The target is the molybdopterin synthase sulfur carrier subunit from Pirellulaceae.

Target sequence: MKFNVLLFAGLRDAAGSDSIDVELTQPIVAGDLIQAIAVALPQAESLVRHSRLAIDGTYINSDGNVETSSAEFALIPPVSGG

Starting nanobody, numbered sequentially along its chain: EVQLVESGGGVVQPGGSLRLSCAASGFTFSDVTMYWYRQAAGIERELIASIYVSGGTSYVDSVKGRFTISRDNSENTMYLQMNSLRAEDTGLYYCAAPRYDPGPLTVSLTAYWGQGTLVTVSS

Predicted starting complex, target first:
């Protein structure tokens, strides 16, 4: 299964892109998806680990299952206020 | 080299208990989520339980309240305590660890697998 995860704010800056592509070969939990992105963006590891996964606009806990069906995925960093 | 070795499977009566172990090596065990899967004959491998780095856990509905996943980071070992076993729990039980292969603006998430340990629940 292949899908795209949208990146915002500091995550977008660290990646140099609005998104990152993820390929899965089996069902996983959201925490593993967040960890995979952290491995792919080591310069923003802490920010990724404090971010929340949203699937089709709904936040998913780190222990929530990531289904293989098509969906809109976004990684939402904590509020980056001054 | 990553190695995952399951043990503790066997034959039990319905209502019985088993404790499975997964000995891990070749990676930093405390840094990754660990999984138990099972596969019954003629069925795809099914994720049944997960244990996070934080110690948090997740279960599929069919095993909630009967199975307990745990880990001992000092011994690089994950466990599955299976209570109130039923005939439908018969199958080959695998532990799994995530494998991450990053590339430019991409990451593949796959798994390392053990060989499996057989659990048979029969009267």
């Amino acid at each position: 299964m292949k899908f795209n995860v949208l990146l915002f704010a500091g995550l977008r800056d660290a990646a140099g892109s609005d998104s990152i592509d993820v390929e899965l070969t089996q069902p996983i939990v959201a925490g593993d998806l967040i960890q995979a992105i952290a491995v792919a963006l080591p310069q923003a590891e802490s920010l990724v680990r404090h971010s929340r996964l949203a699937i089709d606009g709904t936040y998913i806990n780190s222990d929530g299952n990531v289904e293989t069906s098509s969906a809109e995925f976004a990684l939402i960093p904590p509020v980056s206020g001054g | 080299e990553v190695q995952l070795v399951e043990s503790g499977g066997g034959v039990v009566q319905p209502g019985g208990s088993l404790r499975l172990s997964c000995a891990a090596s070749g990676f930093t065990f405390s840094d990754v989520t660990m999984y138990w899967y099972r596969q019954a004959a003629g069925i795809e491998r099914e994720l049944i339980a997960s244990i996070y780095v934080s110690g948090g856990t997740s279960y599929v509905d069919s095993v909630k309240g009967r199975f307990t996943i745990s880990r001992d980071n000092s011994e690089n070992t994950m466990y599955l305590q299976m209570n109130s076993l039923r005939a439908e729990d018969t199958g080959l039980y695998y532990c799994a660890a995530p494998r991450y292969d990053p590339g430019p603006l991409t990451v593949s998430l796959t798994a390392y697998w053990g060989q499996g340990t057989l659990v048979t629940v029969s009267s």

Every structure and binding outcome below comes from computation, with nothing measured in an experiment.

## Trial 1: p.Tyr35Phe

The binder's Tyr35, in CDR1, hydrogen-bonds to target Asp32. Does p.Tyr35Phe make the binder stickier?

Result: No, it is predicted to be about as sticky as the starting design, which remains the template, or running best. Phe35 only grazes Asp32, suggesting that the hydroxyl's bond is dispensable.

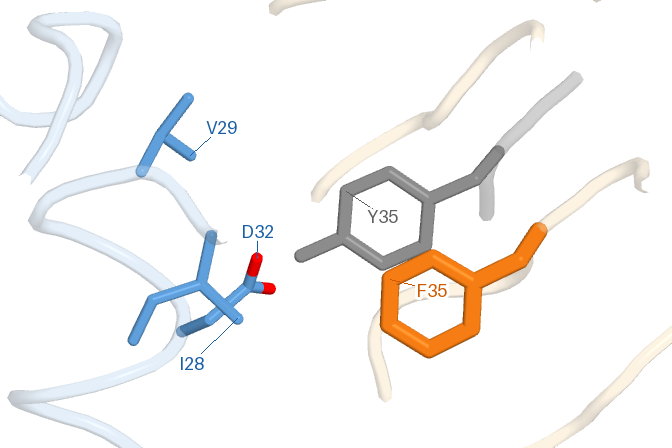
The p.Tyr35Phe site, with the old side chain in gray, the new in orange, and target Ile28, Val29 and Asp32 in blue. Dashes in these pictures mark polar contacts in a single prediction; the text counts only contacts that most of the models share.

## Trial 2: p.Thr106Val

In CDR3, Thr106 rests against target Asp21 and hydrogen-bonds to its backbone. If p.Thr106Val were made, would binding suffer?

Result: Yes, predicted binding suffers badly, and no reliable pose emerges. Valine keeps threonine's shape but swaps its hydroxyl for a methyl, which may be too greasy beside an aspartate.

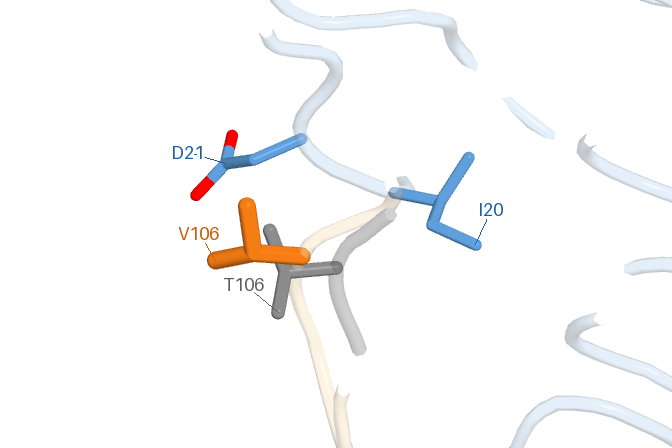
Substitution p.Thr106Val beside target Ile20 and Asp21.

## Trial 3: p.Thr33Asp

Thr33 of CDR1 just brushes target Asp32. Were the binder to carry p.Thr33Asp, how would it fare?

Result: Likely worse than the template. The variant cannot be placed with confidence, but repulsion between neighboring carboxylates is a plausible cause.

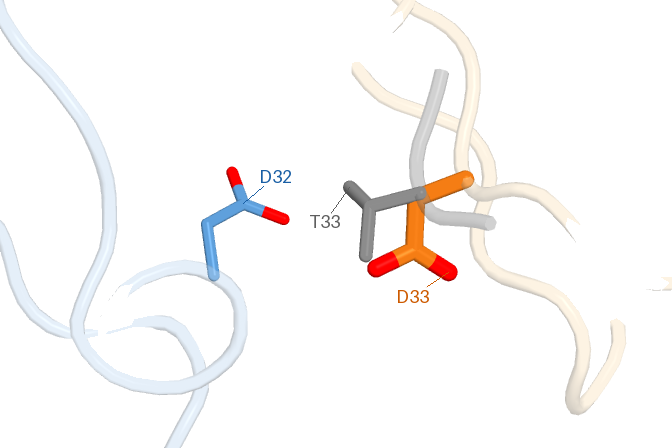
Substitution p.Thr33Asp near target Asp32.

## Trial 4: p.Thr57Arg

Thr57 of CDR2 has no lasting contact with the target. How does p.Thr57Arg affect the binder?

Result: It probably matches the template, which is retained. Arginine finds no steady partner either, so its length and charge seem to go unused.

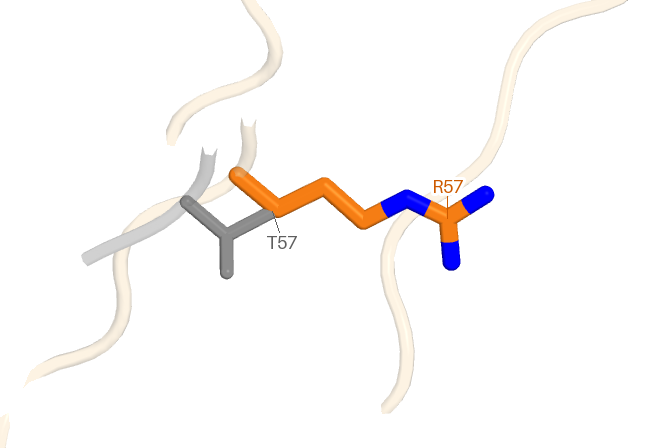
Substitution p.Thr57Arg, with no target residue close enough to draw.

## Trial 5: p.Ser108Gly

Ser108 of CDR3 hydrogen-bonds to target Glu23. Is p.Ser108Gly a gain-of-affinity substitution?

Result: No, predicted affinity falls sharply, with no dependable pose. Glycine removes the hydroxyl and may loosen the stretch of CDR3 whose backbone pairs with the target's strand.

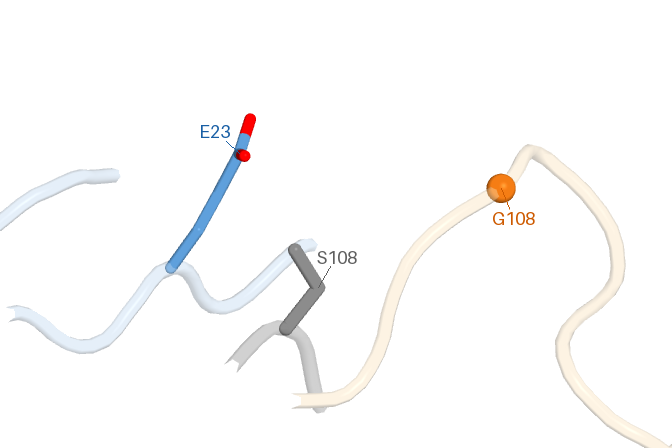
The p.Ser108Gly variant laid onto the template's pose, beside target Glu23.

## Trial 6: p.Leu109Ile

Leu109 of CDR3 lies against target Leu24, Ile28 and Asp32, and pairs backbone to backbone with Glu23 and Thr25. Does p.Leu109Ile make the binder stickier?

Result: Yes, it is predicted to be stickier and becomes the template. Ile109 keeps the backbone bonds and still touches Leu24 and Ile28, but trades Asp32 for Leu33 and Ala36 in the target's helix. These nonpolar neighbors probably suit a hydrocarbon side chain better.

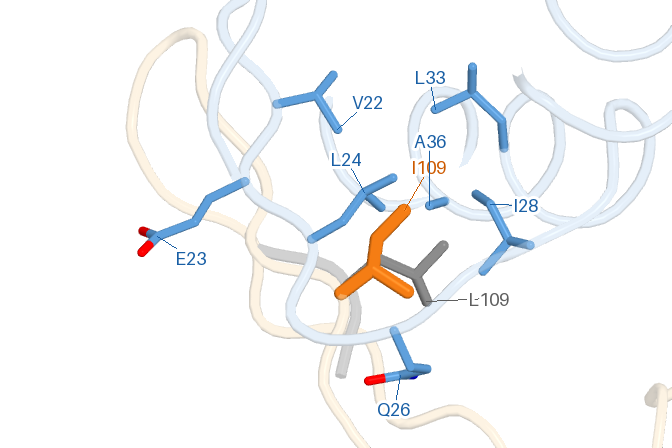
Substitution p.Leu109Ile among target residues including Leu24, Ile28, Leu33 and Ala36.

## Trial 7: p.Thr110Ser

Thr110 of CDR3 leans on target Thr25, and its backbone hydrogen-bonds to Gln26. Would binding suffer with p.Thr110Ser?

Result: No, it is expected to hold steady, and the template is unchanged. Ser110 keeps the backbone bond and gives up the Thr25 contact, which apparently matters little.

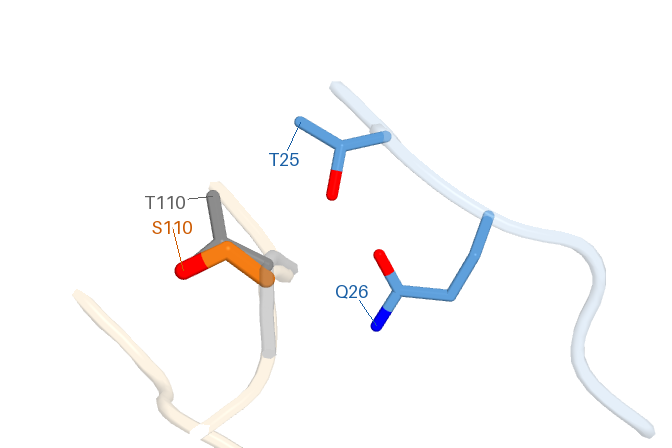
Substitution p.Thr110Ser with target Thr25 and Gln26.

## Trial 8: p.Ser54Asp

In the template, Ser54 of CDR2 hydrogen-bonds to target Asp63. How would a binder carrying p.Ser54Asp fare?

Result: Likely on par with the template, so serine stays. Asp54 has no steady contact, and binder Thr33 loses the bond it makes to target Asp32 in the template. Gains elsewhere may compensate: binder Tyr35 settles against Asp32, while binder Tyr37 and Tyr52 bond to the backbones of target Pro27 and Ser62, respectively.

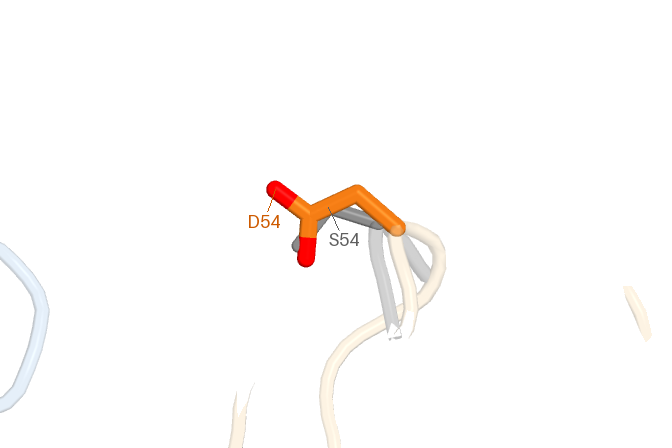
Substitution p.Ser54Asp, with the old binder laid onto the new pose and no target residue near enough to show.

## Trial 9: p.Ala111Thr

Ala111 of CDR3 scarcely reaches target Gln26. What does p.Ala111Thr do to the binder?

Result: It probably underperforms the template by a wide margin, and no trustworthy pose is found. Threonine branches right next to the backbone, which might crowd or distort this part of the loop.

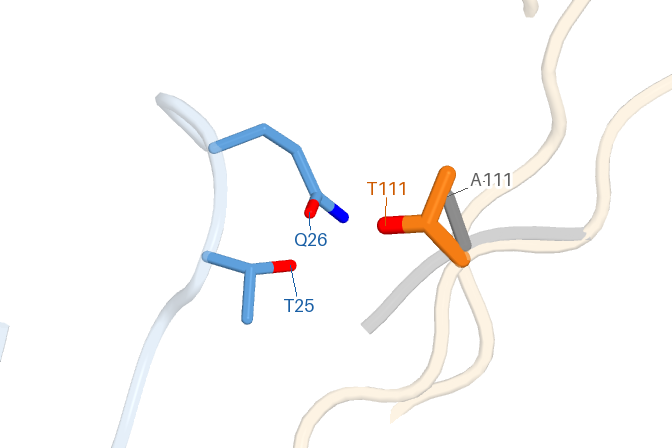
The p.Ala111Thr variant laid onto the template's pose, near target Thr25 and Gln26.

## Trial 10: p.Ser54Asn

Binder Ser54 still bonds to target Asp63. Does p.Ser54Asn bring a gain in affinity?

Result: No, it reduces predicted affinity. Asn54 has no stable partner, and binder Thr33, Tyr52 and Pro102 lose interactions with target Asp32, Asp63 and Val39, respectively. Binder Tyr35, Tyr37 and Leu47 gain packing against target Asp32, Gln26 and Ile28, apparently too little to compensate.

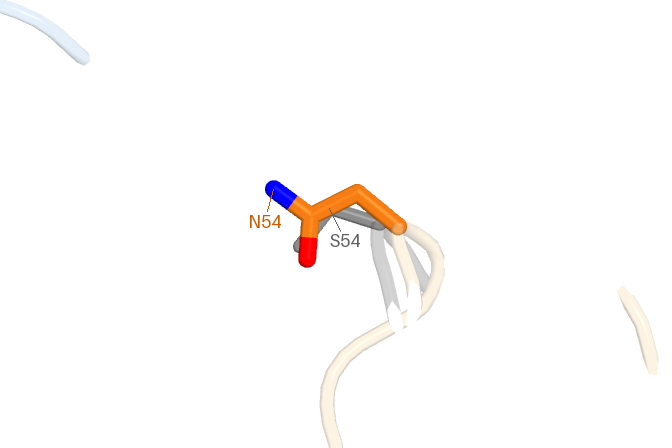
Substitution p.Ser54Asn, with the old binder overlaid on the new pose and no target residue within drawing range.

## Trial 11: p.Thr106Ser

Binder Thr106 hydrogen-bonds to the backbone of target Asp21. Does p.Thr106Ser make the binder stickier?

Result: Yes, it is modelled as stickier, and the substitution joins the template. Ser106 sits against Asp21 without that hydrogen bond, so the contacts do not explain the gain. A smaller side chain that stays polar may simply fit more easily.

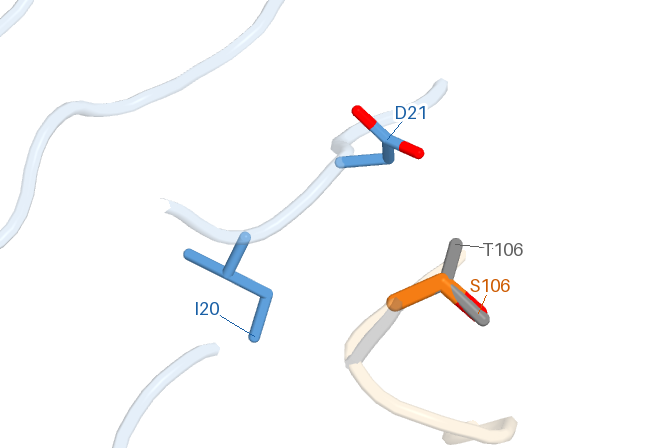
Substitution p.Thr106Ser next to target Ile20 and Asp21.

## Trial 12: p.Thr33Ser

The template's Thr33 hydrogen-bonds to target Asp32. If p.Thr33Ser were made, would binding suffer?

Result: No, predicted binding actually improves, and this variant becomes the template. Ser33 keeps the bond, and the backbone of binder Ile109 gains one to target Thr25. Dropping the methyl may let the binder settle better while still offering the carboxylate a hydroxyl.

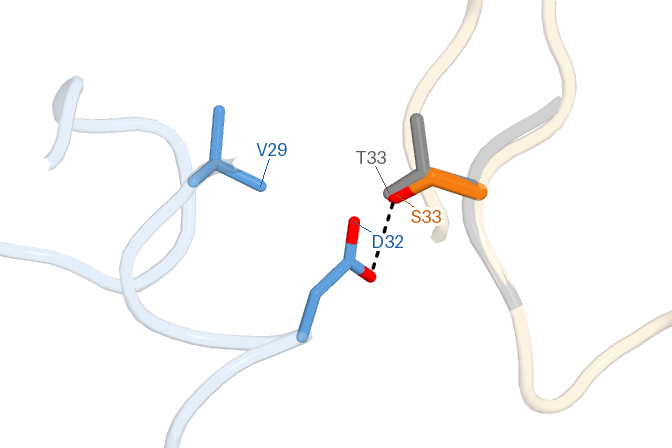
Substitution p.Thr33Ser beside target Asp32.

## Trial 13: p.Leu105Ser

Leu105 of CDR3 touches target Ala15 and Ser17 and shares a backbone hydrogen bond with Asp21. How would the binder fare with p.Leu105Ser?

Result: Likely worse than the template. Ser105 preserves the backbone bond but loses the packing, presumably because it is too short to cover that surface.

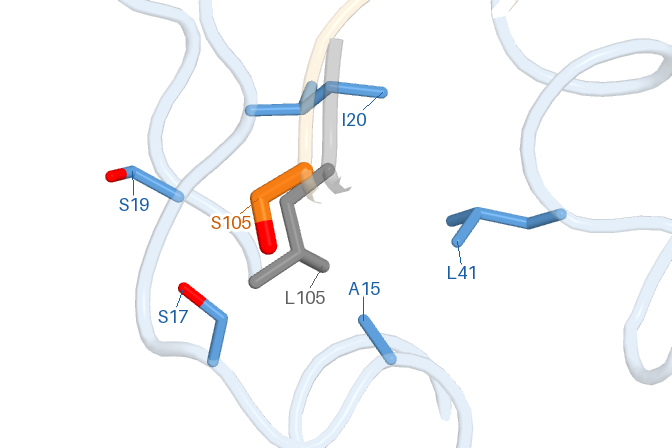
Substitution p.Leu105Ser with target Ala15, Ser17, Ser19, Ile20 and Leu41.

## Trial 14: p.Ser54Pro

Binder Ser54 offers a hydrogen bond to target Asp63. How does p.Ser54Pro affect the binder?

Result: It probably underperforms the template. Pro54 makes no persistent contact, and binder Ile109 loses its added bond to target Thr25. Aspartate also gives up Asp63, at no apparent net cost, so proline's rigidity or the lack of compensating contacts may be responsible.

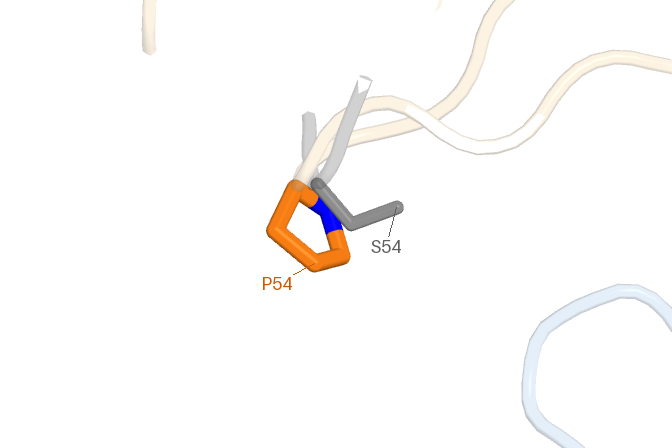
Substitution p.Ser54Pro, with the old binder laid onto the new pose and no target residue close enough to appear.

## Trial 15: p.Pro102Glu

Pro102 of CDR3 rests on Val39 and Ala40 in the target's helix. Is p.Pro102Glu a gain-of-affinity substitution?

Result: No, computed affinity drops. Glu102 keeps only the Ala40 contact. A flexible, charged side chain probably suits this nonpolar patch less well than proline's ring.

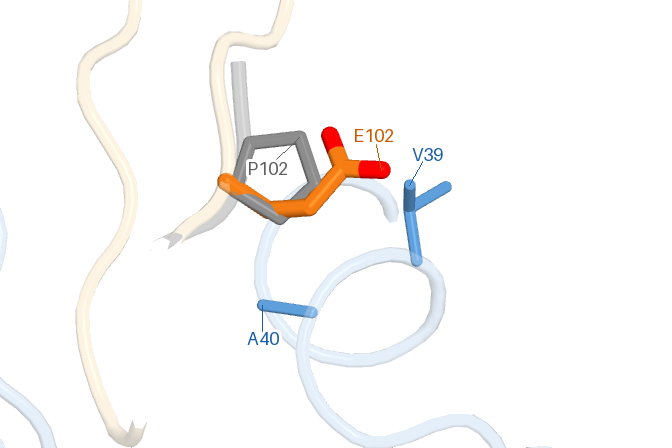
Substitution p.Pro102Glu by target Val39 and Ala40.

## Trial 16: p.Gly56Ser

Gly56 of CDR2 makes only glancing contact with target Asp63. Does p.Gly56Ser make the binder stickier?

Result: No, it is predicted to be less sticky. Ser56 gains a hydrogen bond to Asp63, so the contacts do not account for the decline. Perhaps the loop needs a backbone shape that glycine adopts more readily.

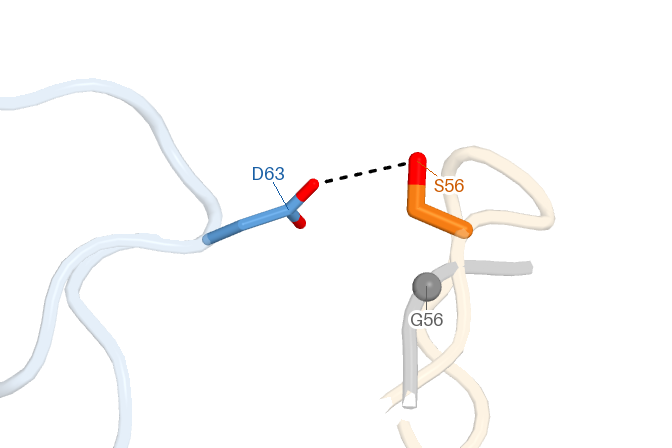
Substitution p.Gly56Ser near target Asp63.

## Trial 17: p.Ser108Gly

In the current template, binder Ser108 only skims target Glu23. Would binding suffer with p.Ser108Gly in this setting?

Result: Yes, predicted binding suffers severely, again without a reliable pose. With so little side-chain contact to lose, excess backbone flexibility looks the likelier explanation for both glycine trials.

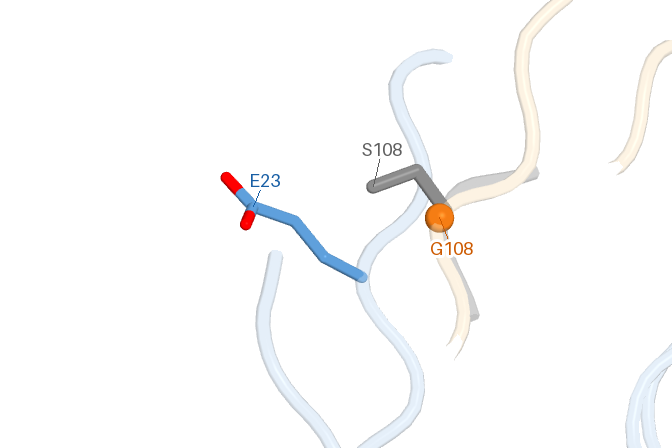
Substitution p.Ser108Gly with target Glu23.

## Trial 18: p.Ser106Lys

Binder Ser106 lies against target Asp21. Were the binder to carry p.Ser106Lys, how would it fare?

Result: Likely far worse than the template, with no convincing pose. Although target Asp21 and Glu23 offer opposite charge, lysine may be too bulky. Taken together, the variants here suggest a need for something small and polar.

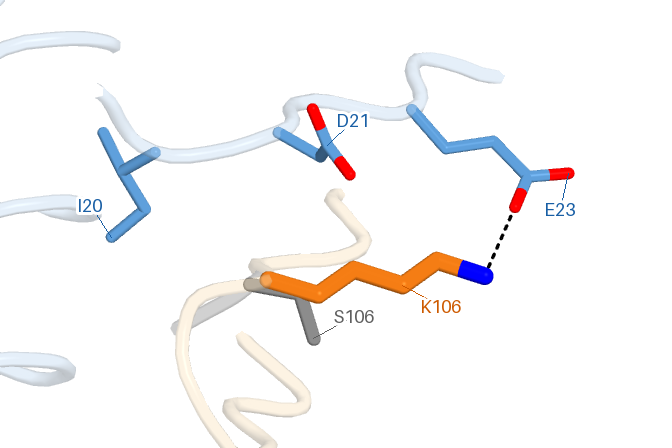
Substitution p.Ser106Lys alongside target Ile20, Asp21 and Glu23.

## Trial 19: p.Ala111Leu

Binder Ala111 has only faint contact with target Gln26. How does p.Ala111Leu affect the binder?

Result: It probably outperforms the template and is carried forward. Leu111 packs against Gln26. Leucine branches farther from the backbone than threonine, so it may reach the target without disturbing the loop.

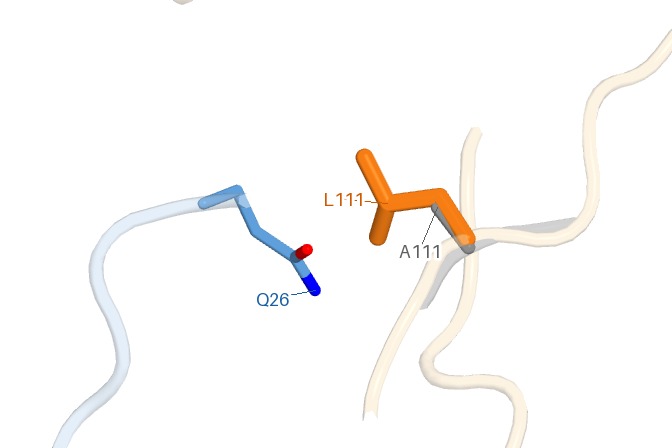
Substitution p.Ala111Leu beside target Gln26.

## The final design

The best design overall combines p.Thr33Ser, p.Thr106Ser, p.Leu109Ile and p.Ala111Leu. It is predicted to bind far better than the starting nanobody, though confidence in its modelled interface is moderate.

Final sequence: EVQLVESGGGVVQPGGSLRLSCAASGFTFSDVSMYWYRQAAGIERELIASIYVSGGTSYVDSVKGRFTISRDNSENTMYLQMNSLRAEDTGLYYCAAPRYDPGPLSVSITLYWGQGTLVTVSS

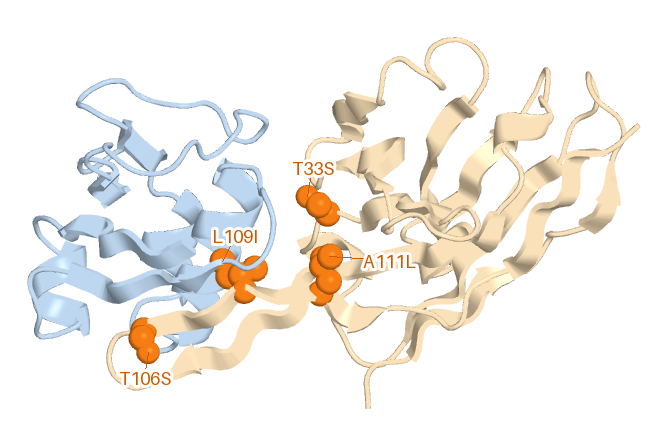
The whole final complex, with the target pale blue, the binder pale orange, and side chains that differ from the start as orange spheres.

## What this target wants from a binder

The predictions favor a CDR3 whose backbone, at binder positions 105, 107 and 109, pairs with target Asp21, Glu23 and Thr25. Largely nonpolar side chains support this pairing. Binder Leu105 covers target Ser17, binder Val107 and Ile109 contact both the target's strand and its helix, and binder Tyr100 and Pro102 lie on that helix, although Tyr100 and Val107 are never varied. Leucine at binder position 111 adds packing against target Gln26.

Near the target's acidic residues, the predictions favor small, neutral binder residues: serine at 33, 106 and 108, and glycine at 56. Serine also suits 54, where aspartate does about as well. Positions 35, 57 and 110 each tolerate the one substitution tried.

The binder choices predicted to cost most are glycine at 108, valine or lysine at 106, and threonine at 111. The predictions also argue against acids at 33 or 102, serine at 56 or 105, and asparagine or proline at 54.